# Designing a minibinder against a DUF892 family protein

The target is a DUF892 family protein from Acidobacteriota.

Target sequence: MKFFSANLSNLRELYINQLQMLLSTERQIIHAIPKMIEKAGDLQIKQALQSHLQETEVQVRRLEEILRQTTGEAEMVKCKALAALVEEAENMIQDASDESVRDAAIIAAIQRIEHYEIATYGAVRHFAQILGESTPAQLLDQTIKEEGHADHLLSSIADRVNPYAQKAA

Starting binder: MTKEEAFDILTALYIKAYNIIINGNLSEDEKERLRDAIDAIYDSYDDDDITKEDLREAVDEAEERAGDNSDAFDEVREMVENA

Predicted complex (target, then binder):
Amino acid sequence: MKFFSANLSNLRELYINQLQMLLSTERQIIHAIPKMIEKAGDLQIKQALQSHLQETEVQVRRLEEILRQTTGEAEMVKCKALAALVEEAENMIQDASDESVRDAAIIAAIQRIEHYEIATYGAVRHFAQILGESTPAQLLDQTIKEEGHADHLLSSIADRVNPYAQKAA
Amino acid sequence: MTKEEAFDILTALYIKAYNIIINGNLSEDEKERLRDAIDAIYDSYDDDDITKEDLREAVDEAEERAGDNSDAFDEVREMVENA
Repeated sequence: MKFFSANLSNLRELYINQLQMLLSTERQIIHAIPKMIEKAGDLQIKQALQSHLQETEVQVRRLEEILRQTTGEAEMVKCKALAALVEEAENMIQDASDESVRDAAIIAAIQRIEHYEIATYGAVRHFAQILGESTPAQLLDQTIKEEGHADHLLSSIADRVNPYAQKAA
Repeated sequence: MTKEEAFDILTALYIKAYNIIINGNLSEDEKERLRDAIDAIYDSYDDDDITKEDLREAVDEAEERAGDNSDAFDEVREMVENA
């Protein structure tokens, strides 16, 4: 009998599936960030995104470590929700002809992605806690905190940058 | 090679190429050709059939389009050969 698992029969299976989708999420973000850095005009946005790229590479390694300890290998499941967020971000950036408007769009797109991650990591951390996976829960919490700090930084930059987009016309 | 190894190589190639696009001494036409090559590689990523030869070809395509920056991919080529 052959099983092609999409069967989520218990919390551990859901936990593993969501870890695998988070790994796909982080790898898609790594691909998206350099394109956004190229398109950004504002130096603080570029610097924040370069720092976030480095953080995201570390977050991938955390997920790989967790998955190897949990299942023996670090496999992905395609995260379609993140792919849609990235596609929408790319369209918005492409359609923004003014540099200041494009910078506002980049910040908005990244913050949506960060909040998707905060929500998803939060749920998966809670699964890890219930399952008694203490070290994974701590690693996931570290990522949640990093995403929260990145979100606050981008909000601060947006306070300065977004008013410039009002003056584009 | 594993899917993980293929992903690591594609990621390294992609990051090196975009660093050249952002910081390199390329014309706008050269940048566009390098972007096109890298986007083609990304579009292949979801394909489970990516081989070592596919990755060698991807590195070759990027090197051809990198102008004076082609040695930036030496490390990525080593990753391909060691996979």

Every binding outcome here is computed from the interface of a predicted structure; neither is measured.

## 1. Y14→L

Binder Y14, in helix 1, lies against target H31 and P34 and hydrogen-bonds to the H31 backbone. With leucine there, predicted affinity is lower, and the starting design remains the incumbent, or best so far. The variant cannot be placed reliably on the target. Leucine's side chain cannot hydrogen-bond, which may be the cost.

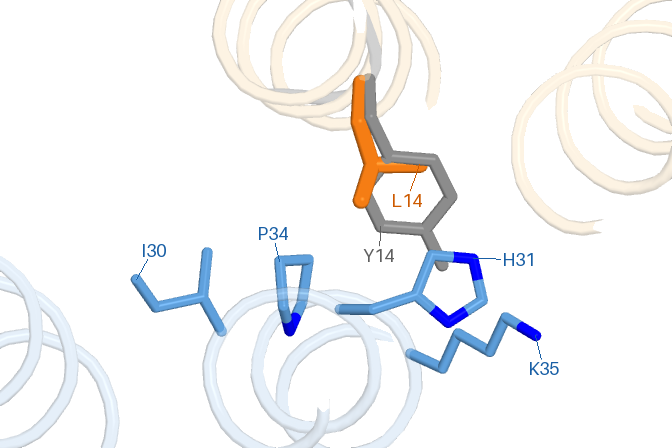
Y14→L laid onto the earlier design's pose, with the old side chain gray, the new one orange and target I30, H31, P34 and K35 blue. Here and below, any dashes link polar atoms that lie close in one sampled model; some don't hold up in repeat predictions, and the text doesn't count them.

## 2. Y14→Q

The same tyrosine, beside target H31 and P34, now becomes glutamine. The calculation strongly favors this design, which becomes the incumbent. Q14 preserves the tyrosine's contacts and adds a hydrogen bond to the H31 side chain. Elsewhere, binder D8 gains a salt bridge to target R27, while binder E4 and Y18 settle against target E64 and E38, respectively. A slim, flexible polar side chain probably lets the whole helix sit better.

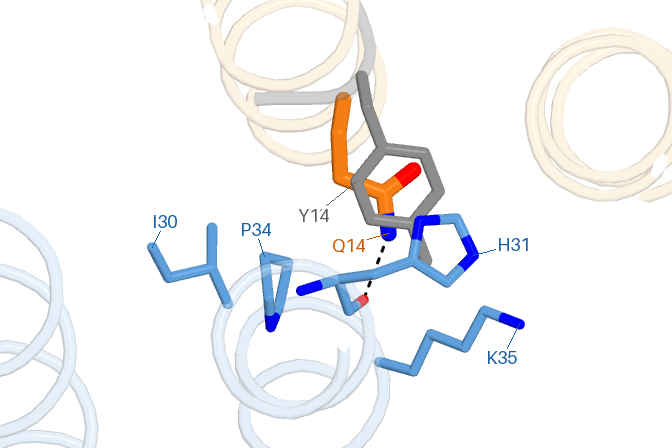
Y14→Q with target I30, H31, P34 and K35.

## 3. F7→M

Binder F7, in helix 1, rests against target R27. Methionine in its place gives much lower predicted affinity. No dependable bound arrangement emerges, so any explanation is tentative: a flat ring can lie along an arginine, and a flexible chain may support it poorly.

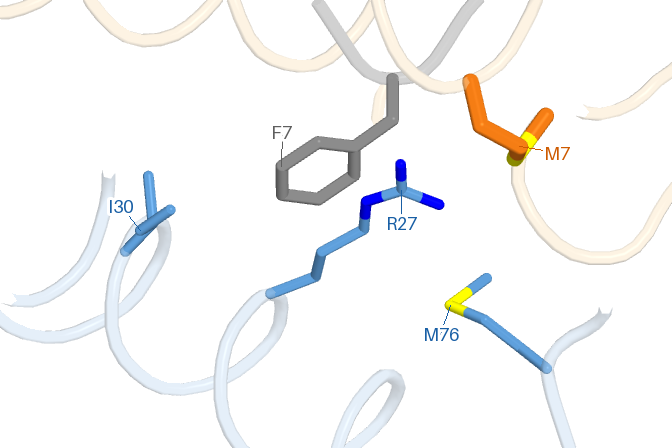
F7→M with target R27, I30 and M76.

## 4. F7→L

Leucine, branched and hydrophobic, replaces the same ring next to target R27. It is strongly disfavored by the calculation, and F7 stays. Again the binder's placement is uncertain. Taken with methionine, this suggests that hydrophobicity alone is insufficient and that the ring's size or shape matters.

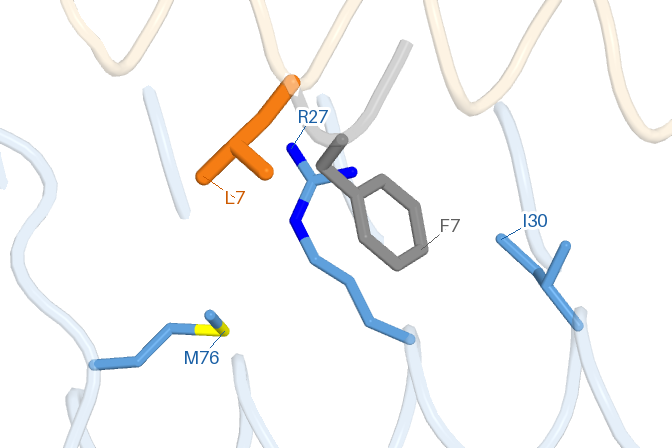
F7→L beside target R27, I30 and M76.

## 5. Q14→Y/E53→S

Binder Q14 hydrogen-bonds to target H31 and touches P34, whereas binder E53, in helix 3, has no lasting partner on the target. Predicted affinity is far lower with this pair, which is dropped. Y14 keeps the backbone hydrogen bond and still leans on H31, but lacks the side-chain bond and the P34 contact. S53 stays out of the interface, and binder I15 now meets target E57. Position 14 is the likelier cause, although the substitutions are not separated.

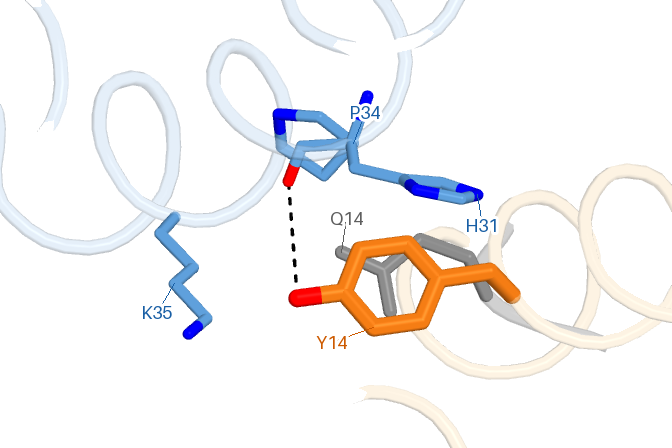
Q14→Y with target H31, P34 and K35.

## 6. D8→Q/I21→H

In helix 1, binder D8 forms salt bridges with target R27 and R61 while lying near the like-charged E64. Binder I21 contacts target E38. The calculation heavily disfavors the double substitution, so the incumbent stands. The complex is too uncertain to reveal new contacts. Losing the charge at position 8, making position 21 more polar, or both could be responsible.

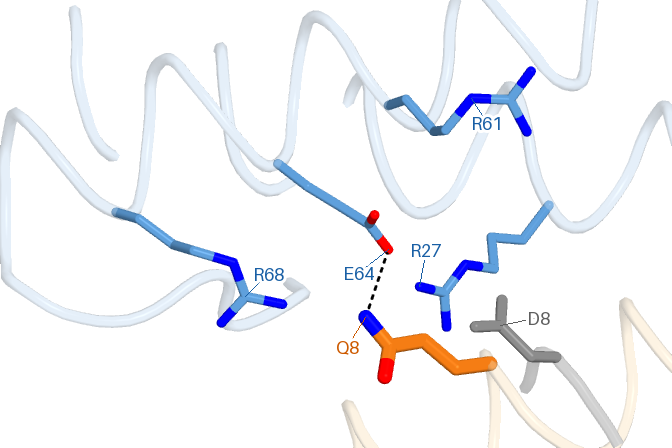
D8→Q among target R27, R61, E64 and R68.

## 7. Q14→Y/Y42→F

Both binder positions meet target H31: Q14 hydrogen-bonds to it, and Y42 leans on it from helix 2. This design has much lower predicted affinity and is set aside. F42 still touches H31, and Y14 here reproduces glutamine's hydrogen bonds, so those bonds alone cannot explain glutamine's advantage. Binder Y18 leaves target E38, while binder I15 reaches target I30 and E57. The bulkier residue at 14 may shift the helix, though F42 could also contribute.

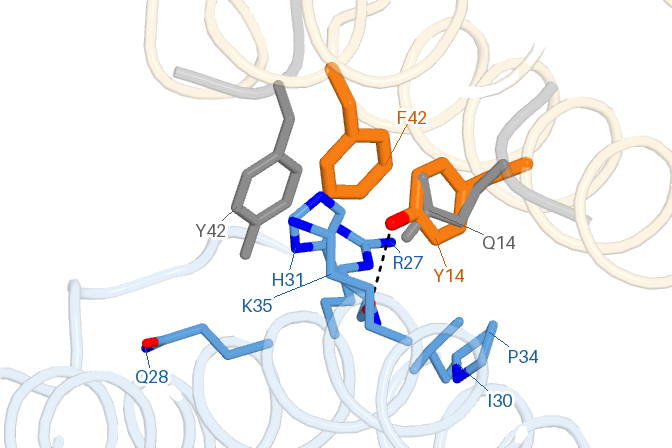
Q14→Y/Y42→F with target R27, Q28, I30, H31, P34 and K35.

## 8. D8→E

This substitution keeps the charge that pairs binder D8 with target R27 and R61 but lengthens the side chain by a methylene. Predicted affinity is lower, and aspartate is retained. E8 finds no consistent partner, although binder Y45 picks up a hydrogen bond to target R27. The carboxylate's reach seems to matter as well as its charge.

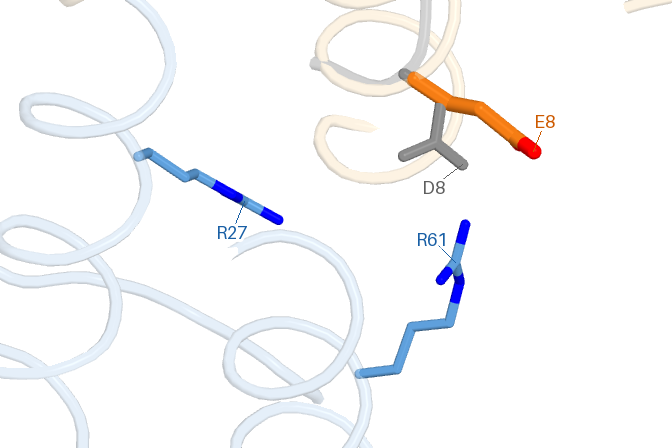
D8→E with target R27 and R61.

## 9. K3→E/D46→M

Binder K3, in helix 1, makes no persistent target contact; binder D46, in helix 2, forms a salt bridge with target K78. The pair is favored by the calculation, and both substitutions join Q14 in the incumbent.

E3 now pairs with target R27, which releases binder D8 and gains a hydrogen bond to binder Y45. M46 nestles against target M1, Q28 and M76, while binder D47 takes over the bridge to K78. Binder E4 and D8 also cease to lie close to the charge of target E64. Better charge matching and added nonpolar contact are both plausible reasons, but neither substitution can be credited alone.

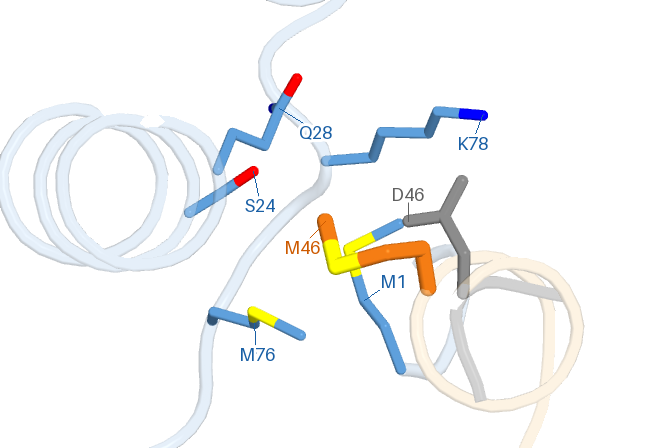
D46→M with target M1, S24, Q28, M76 and K78.

## 10. Y45→F/M46→L

In helix 2, binder Y45 hydrogen-bonds to target R27 and touches M76, while binder M46 contacts target M1, Q28 and M76. Predicted affinity is essentially unchanged, so the incumbent is kept. F45 lies against R27 and M76 without the hydrogen bond, and L46 reaches only Q28. The substitutions could each be neutral, or their effects could cancel.

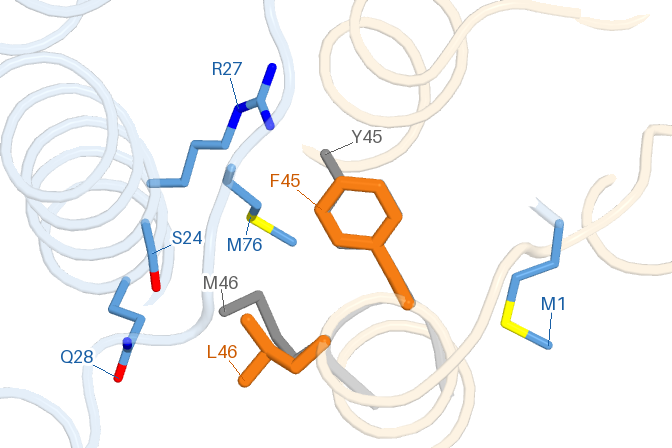
Y45→F/M46→L with target M1, S24, R27, Q28 and M76.

## 11. D8→E/Y18→A

In the incumbent, binder D8 pairs with target R61, and binder Y18 spreads from helix 1 over target P34, K35 and E38. The calculation strongly disfavors this combination, and it is discarded. E8 loses the salt bridge, and A18 only grazes P34. Since D8→E alone carries a smaller penalty in design 8, removing the ring probably adds to the loss, although the backgrounds differ.

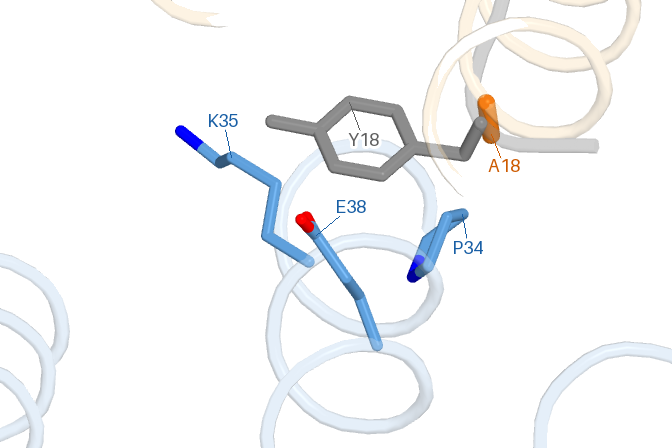
Y18→A with target P34, K35 and E38.

## 12. I15→R

Arginine replaces binder I15, which makes a hydrophobic contact from helix 1 to target L53. The result is lower predicted affinity, and I15 stays. R15 forms a salt bridge with target E57 instead of touching L53. Meanwhile, binder T11 loses target I30 and binder Y18 loses target E38. The new ion pair apparently fails to repay the disrupted packing.

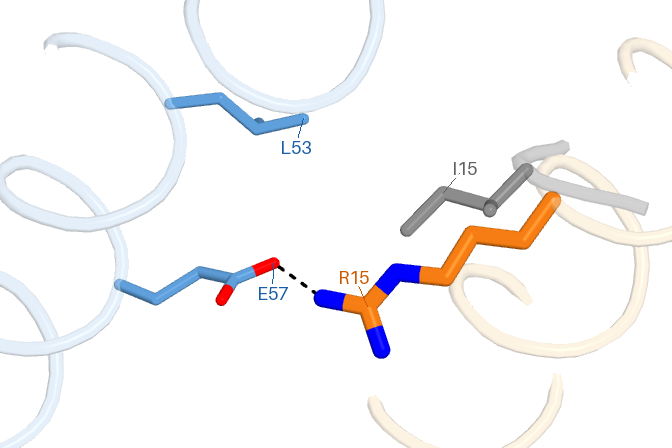
I15→R with target L53 and E57.

## 13. Y18→H/D49→L

Binder Y18 covers target P34, K35 and E38, while binder D49, in a loop, only brushes target M1. Predicted affinity is far lower, and neither substitution is kept. H18 retains only P34, and L49 remains marginal. Binder T11, Q14 and I21 also lose their packing against target I30, P34 and E38, respectively. As with alanine, a smaller residue at 18 may undermine its neighbors, but neither design isolates that position.

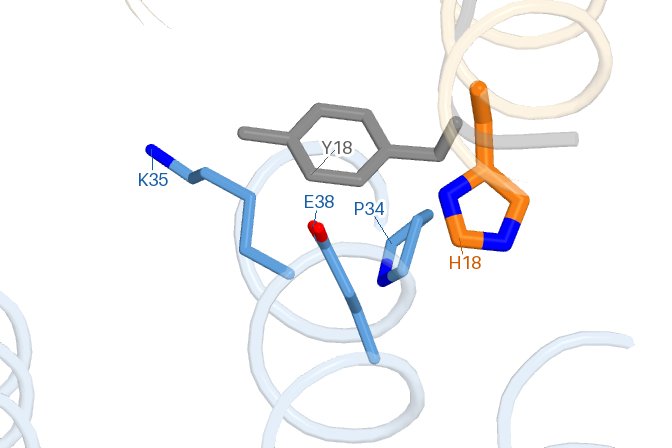
Y18→H beside target P34, K35 and E38.

## 14. Y45→F

Binder Y45, which touches target M76, loses the hydroxyl available for its hydrogen bond to target R27; binder M46 is left in place. This design is favored by the calculation and becomes the incumbent. F45 lies against both R27 and M76, suggesting that a nonpolar ring suits the site better than the hydrogen bond does. In hindsight, M46→L probably cancels this gain in design 10, perhaps because leucine falls short of target M76.

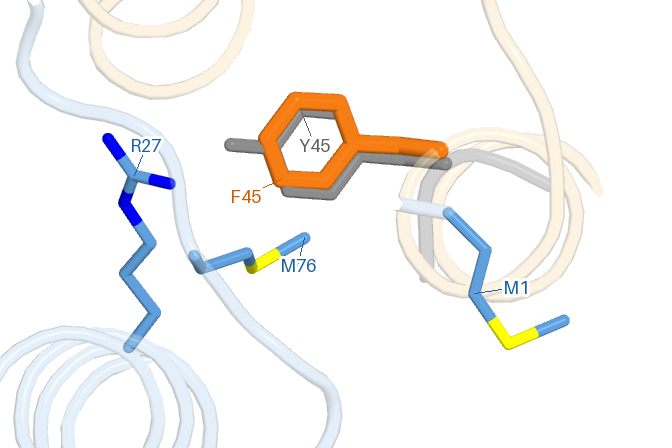
Y45→F with target M1, R27 and M76.

## 15. Y42→F

The same chemical change is made at binder Y42, which rests on target H31. Here predicted affinity is lower, and tyrosine is retained. F42 touches target Q28 as well as H31, but binder T11 and I15 lose target I30 and L53, respectively. The local contacts do not explain the result; the hydroxyl may indirectly help position the binder.

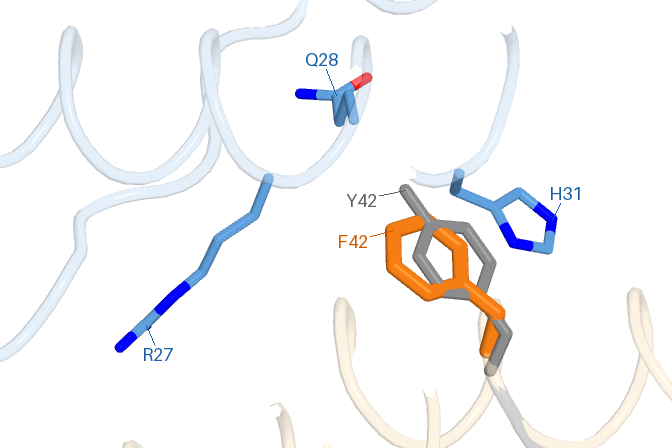
Y42→F with target R27, Q28 and H31.

## What this target wants from a binder

The best design overall is design 14, carrying K3→E/Y14→Q/Y45→F/D46→M. Its interface is modelled with confidence, and its predicted affinity is much higher than the starting design's.

Final binder: MTEEEAFDILTALQIKAYNIIINGNLSEDEKERLRDAIDAIYDSFMDDDITKEDLREAVDEAEERAGDNSDAFDEVREMVENA

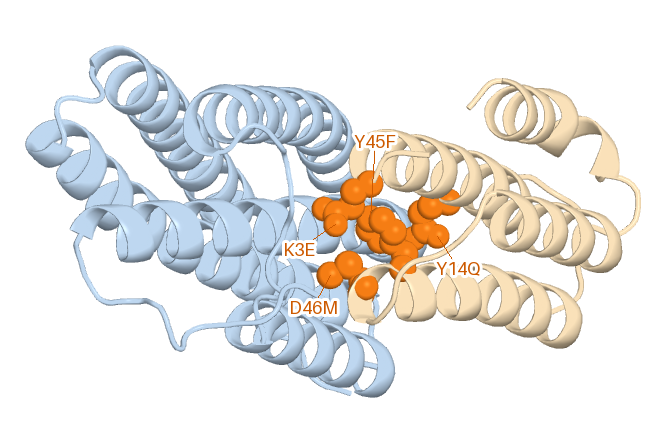
The final complex, with the target pale blue, the binder pale orange and side chains that differ from the start as orange spheres.

Along binder helix 1, the predictions favor phenylalanine at 7 against target R27 and I30, and a slender, hydrogen-bonding glutamine at 14 against target H31 and P34. They also favor hydrophobic isoleucine at 15 beside target L53 and, on less direct evidence, a broad tyrosine at 18 across target P34, K35 and E38.

Along helix 2, they favor tyrosine at 42 against target H31, phenylalanine at 45 against target R27 and M76, and a long methionine at 46 reaching target Q28 and M76. Complementary charges complete the modelled interface: binder E3, E4, D8, D39 and D47 pair with target R27, R68, R61, K35 and K78, respectively, and binder R35 pairs with target E38. Of these charged positions, only D8 is tested alone.

The predictions argue against aliphatic replacements at binder position 7, a longer acid at 8, leucine or tyrosine at 14, arginine at 15, removing the hydroxyl at 42 and, probably, smaller residues at 18. They favor keeping the packing along helix 1 intact over trading it for a new salt bridge.